# Substitutions in a nanobody against Helicobacter uridine diphosphate glucose pyrophosphatase

The target was uridine diphosphate glucose pyrophosphatase from Helicobacter.

Target sequence: MPKIAYNNIQVIDCPNSLYFKPKRILYEEEGVAKSWDMVRVHDSVAILLYHVEKQSFVLVKQFRPPVFVSACLYGGQTHDGYTYELCAGIVDKTHKSVEEIACEEVLEECGYEVTPSMLEKIGVFYSTTGISGSKQTMFFVSITQEHYRHKGGGVGIENIELIYLPLAEAEGFIQDEQKCKSIGLGYALTWFQNHGKDRHA

Starting nanobody (VHH), numbered sequentially along the chain: QLQLVESGGGLVQAGGSLRLSCTASGSTIGMGWFRQGPGKEREFVASIITSDGSTYYADSVKGRFTISRDNAKNTLYLQMNSLKSEDTAVYYCAALTPKRYFGSRIHWGKGTRVTVSS

The predicted pose of the binder on its target:
Amino acid sequence: MPKIAYNNIQVIDCPNSLYFKPKRILYEEEGVAKSWDMVRVHDSVAILLYHVEKQSFVLVKQFRPPVFVSACLYGGQTHDGYTYELCAGIVDKTHKSVEEIACEEVLEECGYEVTPSMLEKIGVFYSTTGISGSKQTMFFVSITQEHYRHKGGGVGIENIELIYLPLAEAEGFIQDEQKCKSIGLGYALTWFQNHGKDRHA
Amino acid sequence: QLQLVESGGGLVQAGGSLRLSCTASGSTIGMGWFRQGPGKEREFVASIITSDGSTYYADSVKGRFTISRDNAKNTLYLQMNSLKSEDTAVYYCAALTPKRYFGSRIHWGKGTRVTVSS
């Protein structure tokens, strides 16, 4: 994987974004005029994968520039900007179900071919409720080597590393604050420990 | 790999109009136009955001250029009116792809030349 050129990272004003345009919501609550700034983004899916034969979860590790900038440049901390996350993607296709999109992301990012009928819905959650209010549908899927198609790593110039986290190490991983984890990953692993382990492990 | 194909460039008299097109081969979370004039750096012209249709325009083109998108054809347009000699440039289509929902890479077309003669 290419190393990050940390000394070349710049944060600049973005007056003409291709992706974000801030909006201001004007509303009234109990007779009081209020406002709230937001950005609109796509809804998403996320998938916790458990490989039954390897007794391991398949996680995604990648560089997230906003994590580096927030922790190091603004927060004064030492952090490399890499996160551990679920396999995930945006809901960007109007003619596909969220289940079909989830299966596409599992194949593209993790290299396993699964079908919608294999998915178990963990739940629906709202992300960044103070900023975007976007919805994430979270799934679980058990896989075996029979579903394997390729090594994963994403498409194009994506720099995603797959991490096989053994089930036996999951509790320690959840508690290890030196591993930067998404909230969704933390919840999904805890969900598996409490609700999924006996049915799928 | 996302493919972006521009068309519609050409020679036009000052005060005239052109319409540029760009067809994307896949999904995008935003698209826009940039341009590079002789001896200049590439500069922003206009953009349109897929999630809500919001637009941005460079100050130099506001009121003269209109960006739009045909979602069914996955095609971006730039209507350029009241053209000036300073609009002479190679115009590039740009797009962001939906990788890991907030990760981004700008994909560029090969460009289409617009020449405005006085």

All structures and outcomes described here were predicted by computation, and none was checked by experiment.

## Variant 1: Arg100Ser

Arg100Ser made the modelled interaction much weaker than that of the starting design. The binder's arginine had formed salt bridges with target Glu85 and Glu109, hydrogen-bonded to Gln62 and the Leu86 backbone, and rested against Val60. With serine, the binder could not be placed reliably, probably because a short, neutral side chain cannot pair with those glutamates. The starting design remained the incumbent.

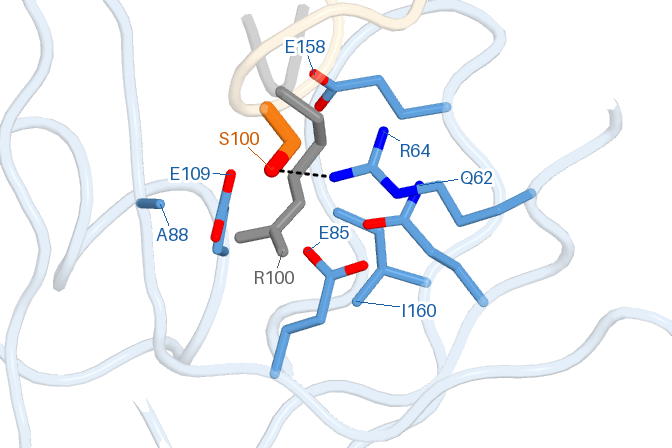
Arg100Ser, with the old side chain in gray, the new one in orange and target residues, including Gln62, Glu85 and Glu109, in blue. Throughout, dashed lines are the polar contacts of just the one model drawn; only those that persist from model to model count as bonds in the text.

## Variant 2: Ser47Gln/Ser51Asp

Ser47Gln/Ser51Asp was predicted to destabilize the complex severely. Binder Ser47 and Ser51 had hydrogen-bonded to the target backbone at Ser17 and Arg40, respectively, and no dependable arrangement emerged once they were replaced. Glutamine may have been too long, or aspartate a poor backbone partner, but the two effects could not be separated.

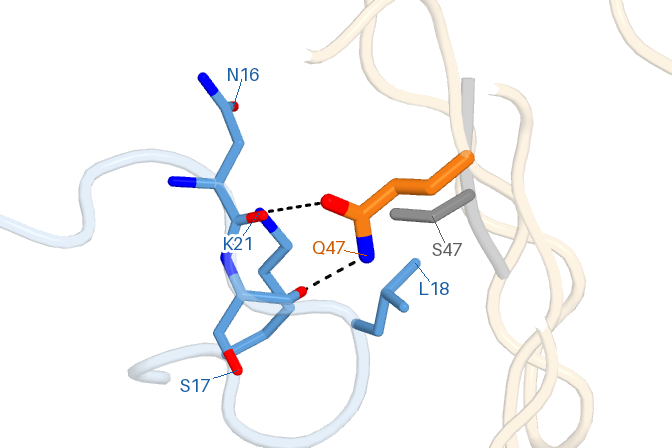
Ser47Gln with target Asn16, Ser17, Leu18 and Lys21.

## Variant 3: Ser47Asp/Phe102Arg

The predicted effect of Ser47Asp/Phe102Arg was negative. Binder Phe102 had lain against target Tyr19, Phe20 and Val41. The nanobody now shifted, and its Arg102 paired with target Glu85 and Glu109, the partners of binder Arg100 in the incumbent. Binder Asp47 only grazed target Asn16, without the former bond to Ser17, and binder Asp52 lost its salt bridge to target Lys23. The acidic site may have attracted the new arginine at the expense of other contacts.

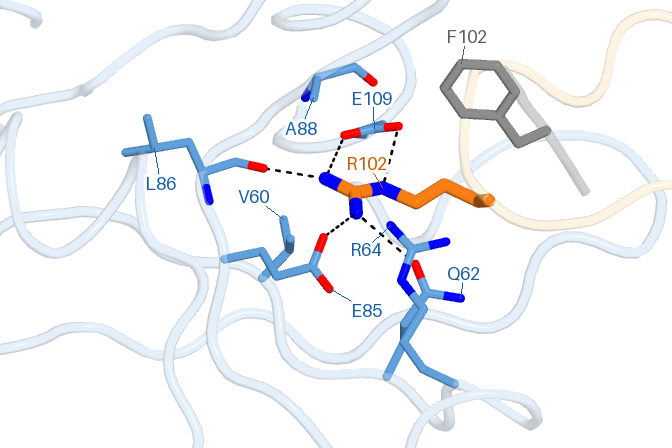
Phe102Arg with target Gln62, Glu85 and Glu109, the old binder superimposed on the new pose.

## Variant 4: Ile49Leu

Ile49Leu left the modelled interaction about as strong as before and was not adopted. Leucine kept the contacts with target Tyr19 and Lys21 but lost Phe20, while binder Ser47 and Tyr56 gave up hydrogen bonds to the target backbone. The position appeared to tolerate another aliphatic side chain of the same size.

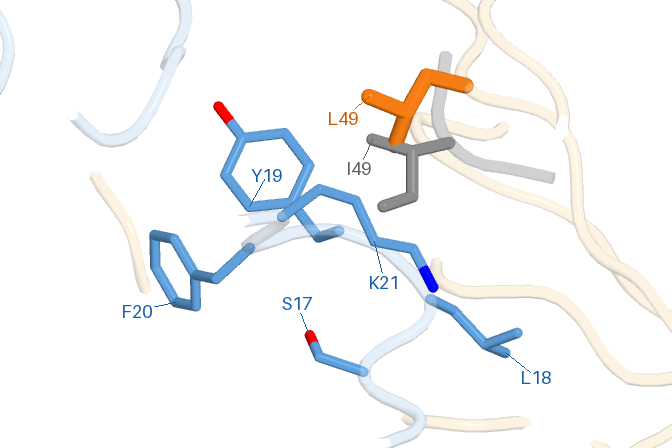
Ile49Leu beside target Tyr19, Phe20 and Lys21.

## Variant 5: Asp52Thr/Ile106Phe

Asp52Thr/Ile106Phe had a strongly negative predicted effect. Binder Asp52 had formed a salt bridge with target Lys23 and touched Arg40, while binder Ile106 had contacted target Leu18. The variant's position on the target was uncertain. Losing a negative charge beside basic residues could have been responsible, as could the added aromatic bulk.

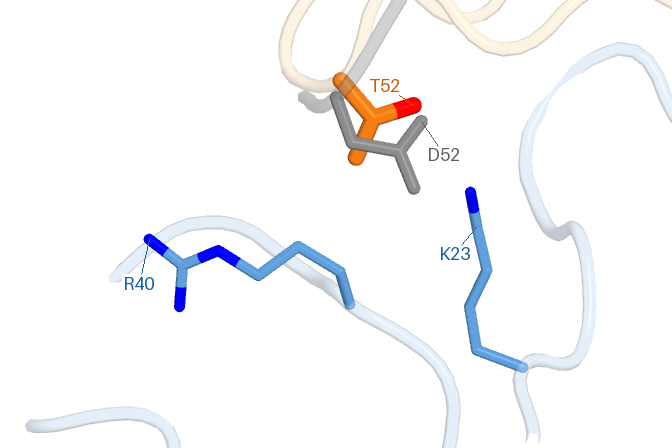
Asp52Thr with target Lys23 and Arg40, the variant superimposed on the earlier design's pose.

## Variant 6: Pro98Arg

With Pro98Arg, the modelled interaction got weaker. The proline, in the binder's third hypervariable loop (CDR3), had sat against target Ile90, whereas no trustworthy contacts could be assigned to arginine. A long, charged side chain probably suited this nonpolar neighbour less well than a compact one.

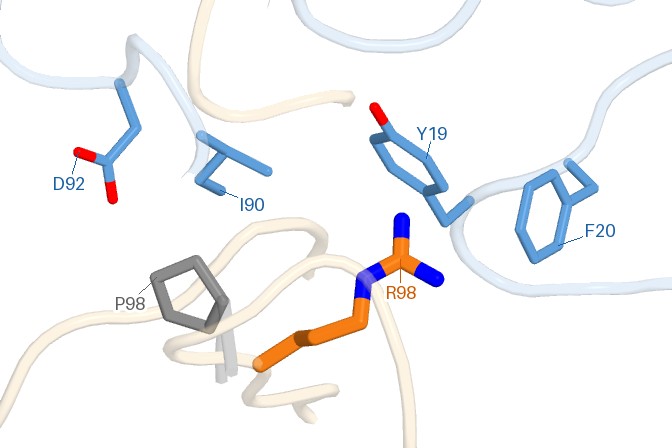
Pro98Arg with target Tyr19, Phe20, Ile90 and Asp92.

## Variant 7: Phe102Leu/Arg105Tyr

Phe102Leu/Arg105Tyr was predicted to stabilize the complex and became the incumbent. Binder Leu102 retained target Val41 but no longer reached Tyr19 or Phe20. Binder Tyr105, like the arginine before it, contacted target Ile157, for which an aromatic ring may be a better neighbour.

Elsewhere, binder Ser47 switched its hydrogen bond from target Ser17 to Lys21, and binder Asp52 moved its salt bridge from target Lys23 to Arg40. Binder Tyr56 gained a hydrogen bond to target Lys23, while binder Ile49 lost touch with target Phe20. Neither substitution was tested alone, so the credit belonged to the pair.

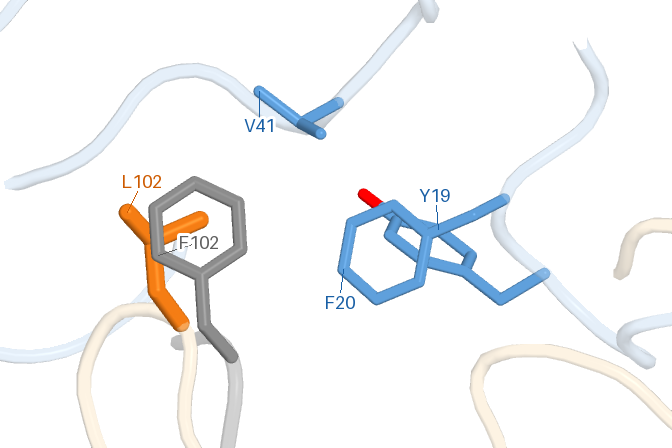
Phe102Leu beside target Tyr19, Phe20 and Val41.

## Variant 8: Gly30Ala/Gly32Pro

Compared with the new incumbent, Gly30Ala/Gly32Pro gave a far weaker modelled interaction. Both binder glycines had only brushed target Leu18, yet replacing them left no well-defined complex. Lost contacts hardly explained this. The glycines may have allowed a close fit or a backbone shape that alanine or the rigid proline disturbed.

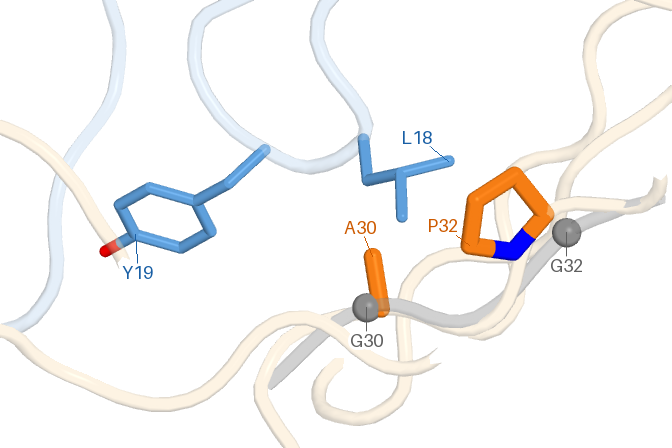
Gly30Ala/Gly32Pro with target Leu18 and Tyr19, the variant overlaid on the earlier design's pose.

## Variant 9: Lys99Glu

The predicted effect of Lys99Glu was positive, and the substitution was carried forward. Both the old lysine and the new glutamate lay against target Glu158. That contact did not explain the gain, since charge alone would have favored lysine next to an acidic residue.

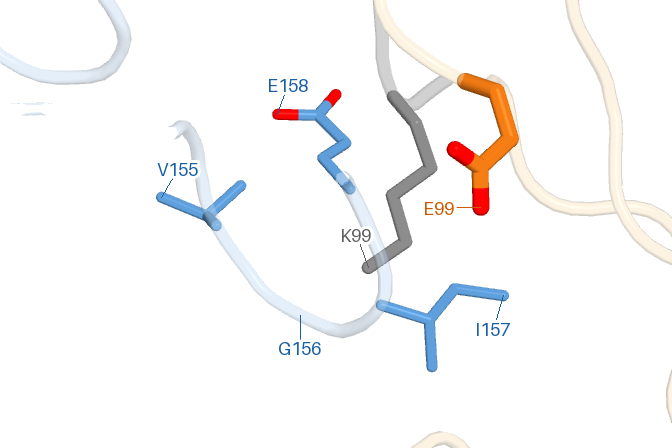
Lys99Glu with target Val155, Gly156, Ile157 and Glu158.

## Variant 10: Gly32Phe/Ser47Tyr

Gly32Phe/Ser47Tyr was predicted to destabilize the complex greatly. The nanobody adopted a different orientation, without the hydrogen bond from its Ser47 to target Lys21. Binder Tyr47 only skimmed target Asn16 and Leu18, and position 32 exchanged a marginal contact with target Leu18 for one with Ile12. One or both rings were probably too large for the previous fit.

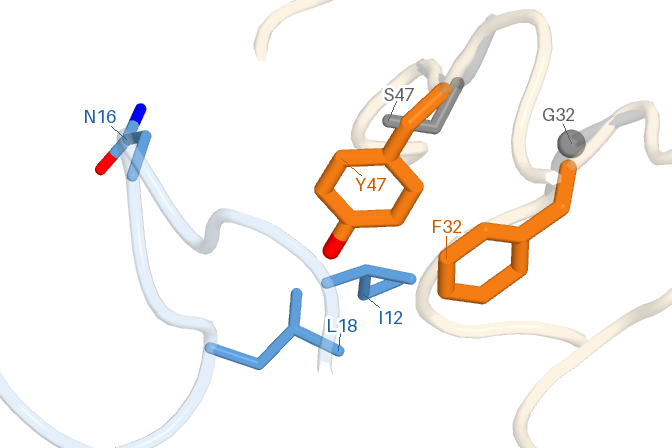
Gly32Phe/Ser47Tyr with target Ile12, Asn16 and Leu18, the old binder overlaid on the new pose.

## Variant 11: Ile106Leu

Ile106Leu made the modelled interaction stronger, and this variant took over as the incumbent. Isoleucine had rested against target Leu18, whereas leucine scarcely reached it. Binder Glu99 also came close to the like charge of target Glu158. Neither change looked favorable, so the contacts left the improvement unexplained.

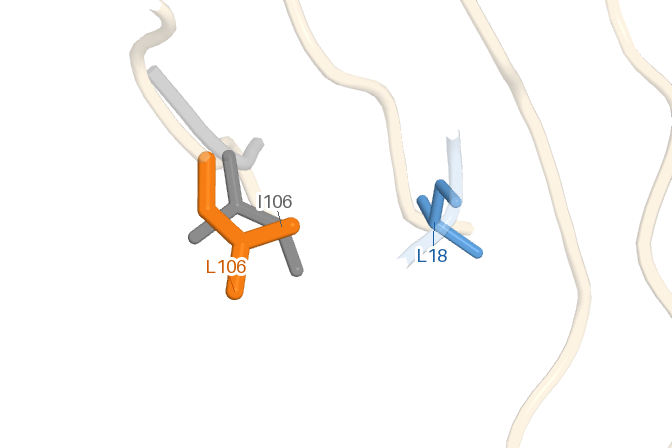
Ile106Leu with target Leu18.

## Variant 12: Gly30Trp

Gly30Trp had a large negative predicted effect. The binder's glycine had made only glancing contact with target Leu18, and with tryptophan no convincing binding geometry was found. Along with the earlier variant containing alanine here, this suggested little room for a side chain or a need for glycine's backbone freedom.

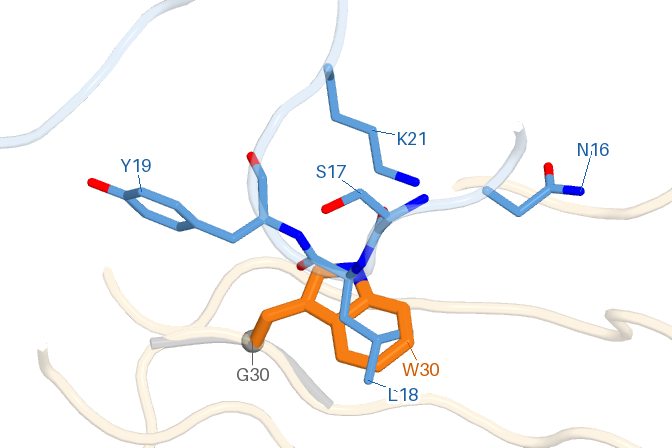
Gly30Trp with target Ser17, Leu18 and Tyr19, the variant placed on the earlier design's pose.

## Variant 13: Tyr101Arg

The modelled interaction got much weaker with Tyr101Arg. The binder's tyrosine had fitted against target Ser44 and Ala88, with a hydrogen bond from its backbone to target Arg64. Arginine kept that bond and the Ser44 contact but lost Ala88. The ring probably filled this space better, and extra positive charge near Arg64 may have added to the cost.

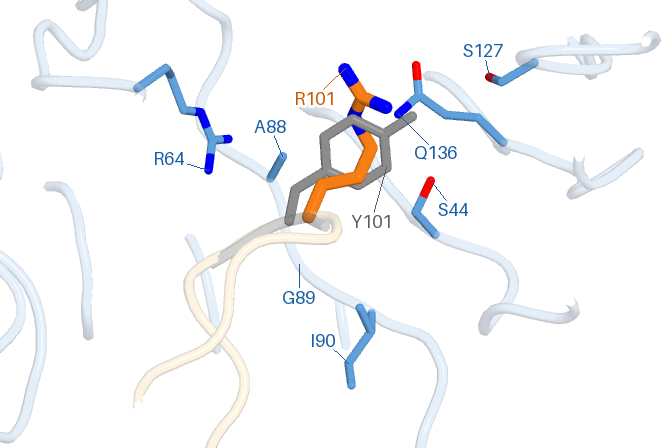
Tyr101Arg with target Ser44, Arg64, Ala88 and Gln136.

## Variant 14: Pro98Val

The predicted effect of Pro98Val was roughly neutral, so the incumbent kept proline. Valine preserved the contact with target Ile90, which binder Leu102 now also touched. The hydrogen bond from binder Ser47 to target Lys21 disappeared, as did the close approach of like charges between binder Glu99 and target Glu158. Set beside Pro98Arg, this suggested that a small nonpolar side chain mattered more than the proline ring itself.

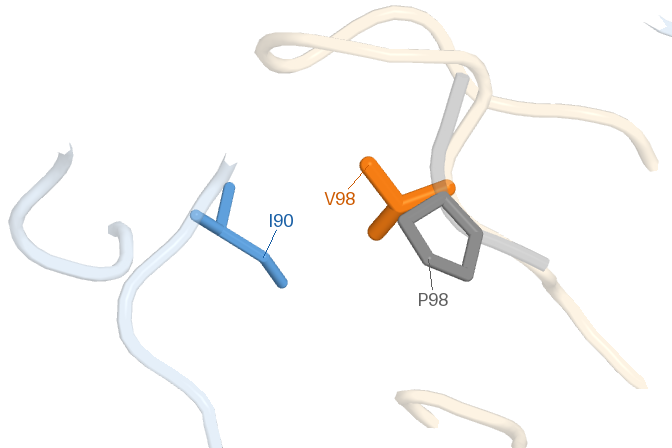
Pro98Val with target Ile90.

## Variant 15: Ile49Asp

Ile49Asp was predicted to destabilize the complex. The binder's isoleucine had nestled against target Tyr19 and Lys21, but aspartate made no persistent contact, even with the oppositely charged lysine. Since leucine had been tolerated, this position probably relied on nonpolar packing against the tyrosine and the lysine's hydrocarbon stem.

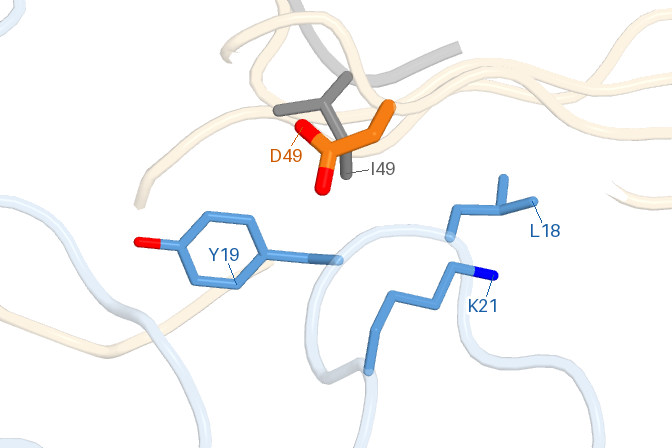
Ile49Asp with target Leu18, Tyr19 and Lys21.

## Variant 16: Arg100Thr

Arg100Thr weakened the modelled interaction. Threonine hydrogen-bonded to target Gln62 and Arg64 and kept contact with Glu158 and Ile160, but lacked arginine's salt bridges to Glu85 and Glu109 and its contacts with Val60 and the Leu86 backbone. Binder Tyr101 gained a hydrogen bond to target Ser44 and a contact with Gly89, while binder Glu99 lost a hydrogen bond to target Gln62. As with serine, the likely cost was the loss of a positive charge able to reach the glutamates.

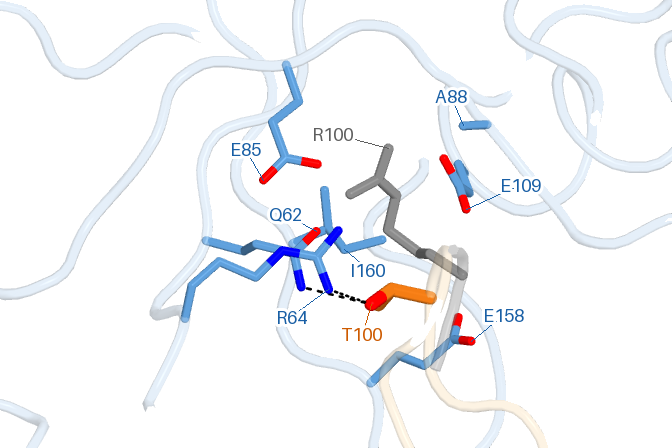
Arg100Thr with target Gln62, Arg64, Glu85 and Glu109.

## Variant 17: Leu102Val

For Leu102Val, the predicted effect was strongly negative. The binder's leucine had leaned on target Val41, and with valine the arrangement of the complex became unreliable. Valine is shorter than leucine or phenylalanine and branches closer to the backbone, so it may have fallen short of Val41 or distorted the loop.

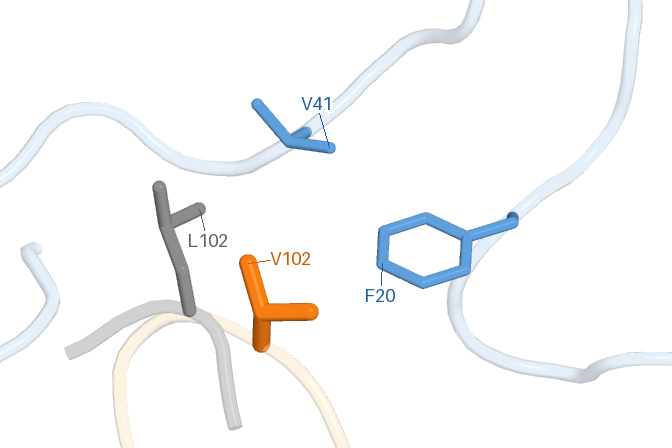
Leu102Val with target Phe20 and Val41.

## Final design: Lys99Glu/Phe102Leu/Arg105Tyr/Ile106Leu

The best design was variant 11, with all its substitutions in CDR3. Its modelled interaction was far stronger than that of the starting nanobody, and its interface was predicted with confidence.

Final sequence: QLQLVESGGGLVQAGGSLRLSCTASGSTIGMGWFRQGPGKEREFVASIITSDGSTYYADSVKGRFTISRDNAKNTLYLQMNSLKSEDTAVYYCAALTPERYLGSYLHWGKGTRVTVSS

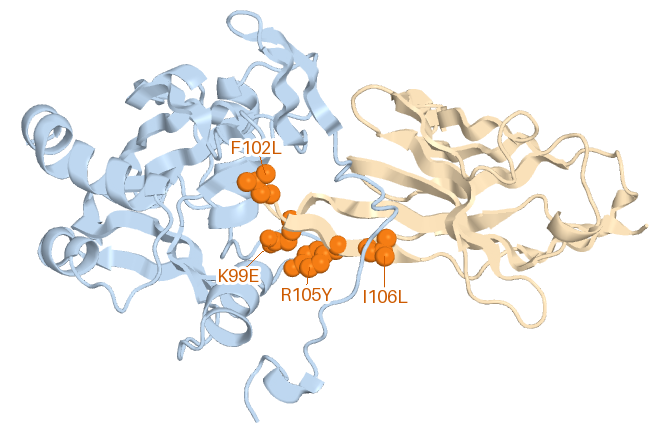
The whole final complex, with the target in pale blue, the binder in pale orange and the side chains that differ from the start as orange spheres.

## What the predictions favored

CDR3 carried much of the interface. The predictions favored arginine at binder position 100, reaching target Glu85 and Glu109, and tyrosine at 101, against target Ser44 and Ala88. They also favored a compact nonpolar residue, proline or valine, at binder position 98 beside target Ile90. Binder Leu102 and Tyr105, against target Val41 and Ile157 respectively, were preferred as a pair. Binder Glu99 and Leu106 each helped individually, for reasons the contacts did not reveal.

A second patch lay along the target from Asn16 to Lys23. There the predictions favored isoleucine or leucine at binder position 49, against target Tyr19 and Lys21, and glycine at binder position 30. The best design also retained Gly32, Ser47, Ser51 and Asp52, the last paired with target Arg40, although these positions were only ever changed in double substitutions.

The predictions argued against short polar residues at binder position 100, arginine at 98 or 101, aspartate at 49, valine at 102, and added bulk where the binder's small residues approached target Leu18.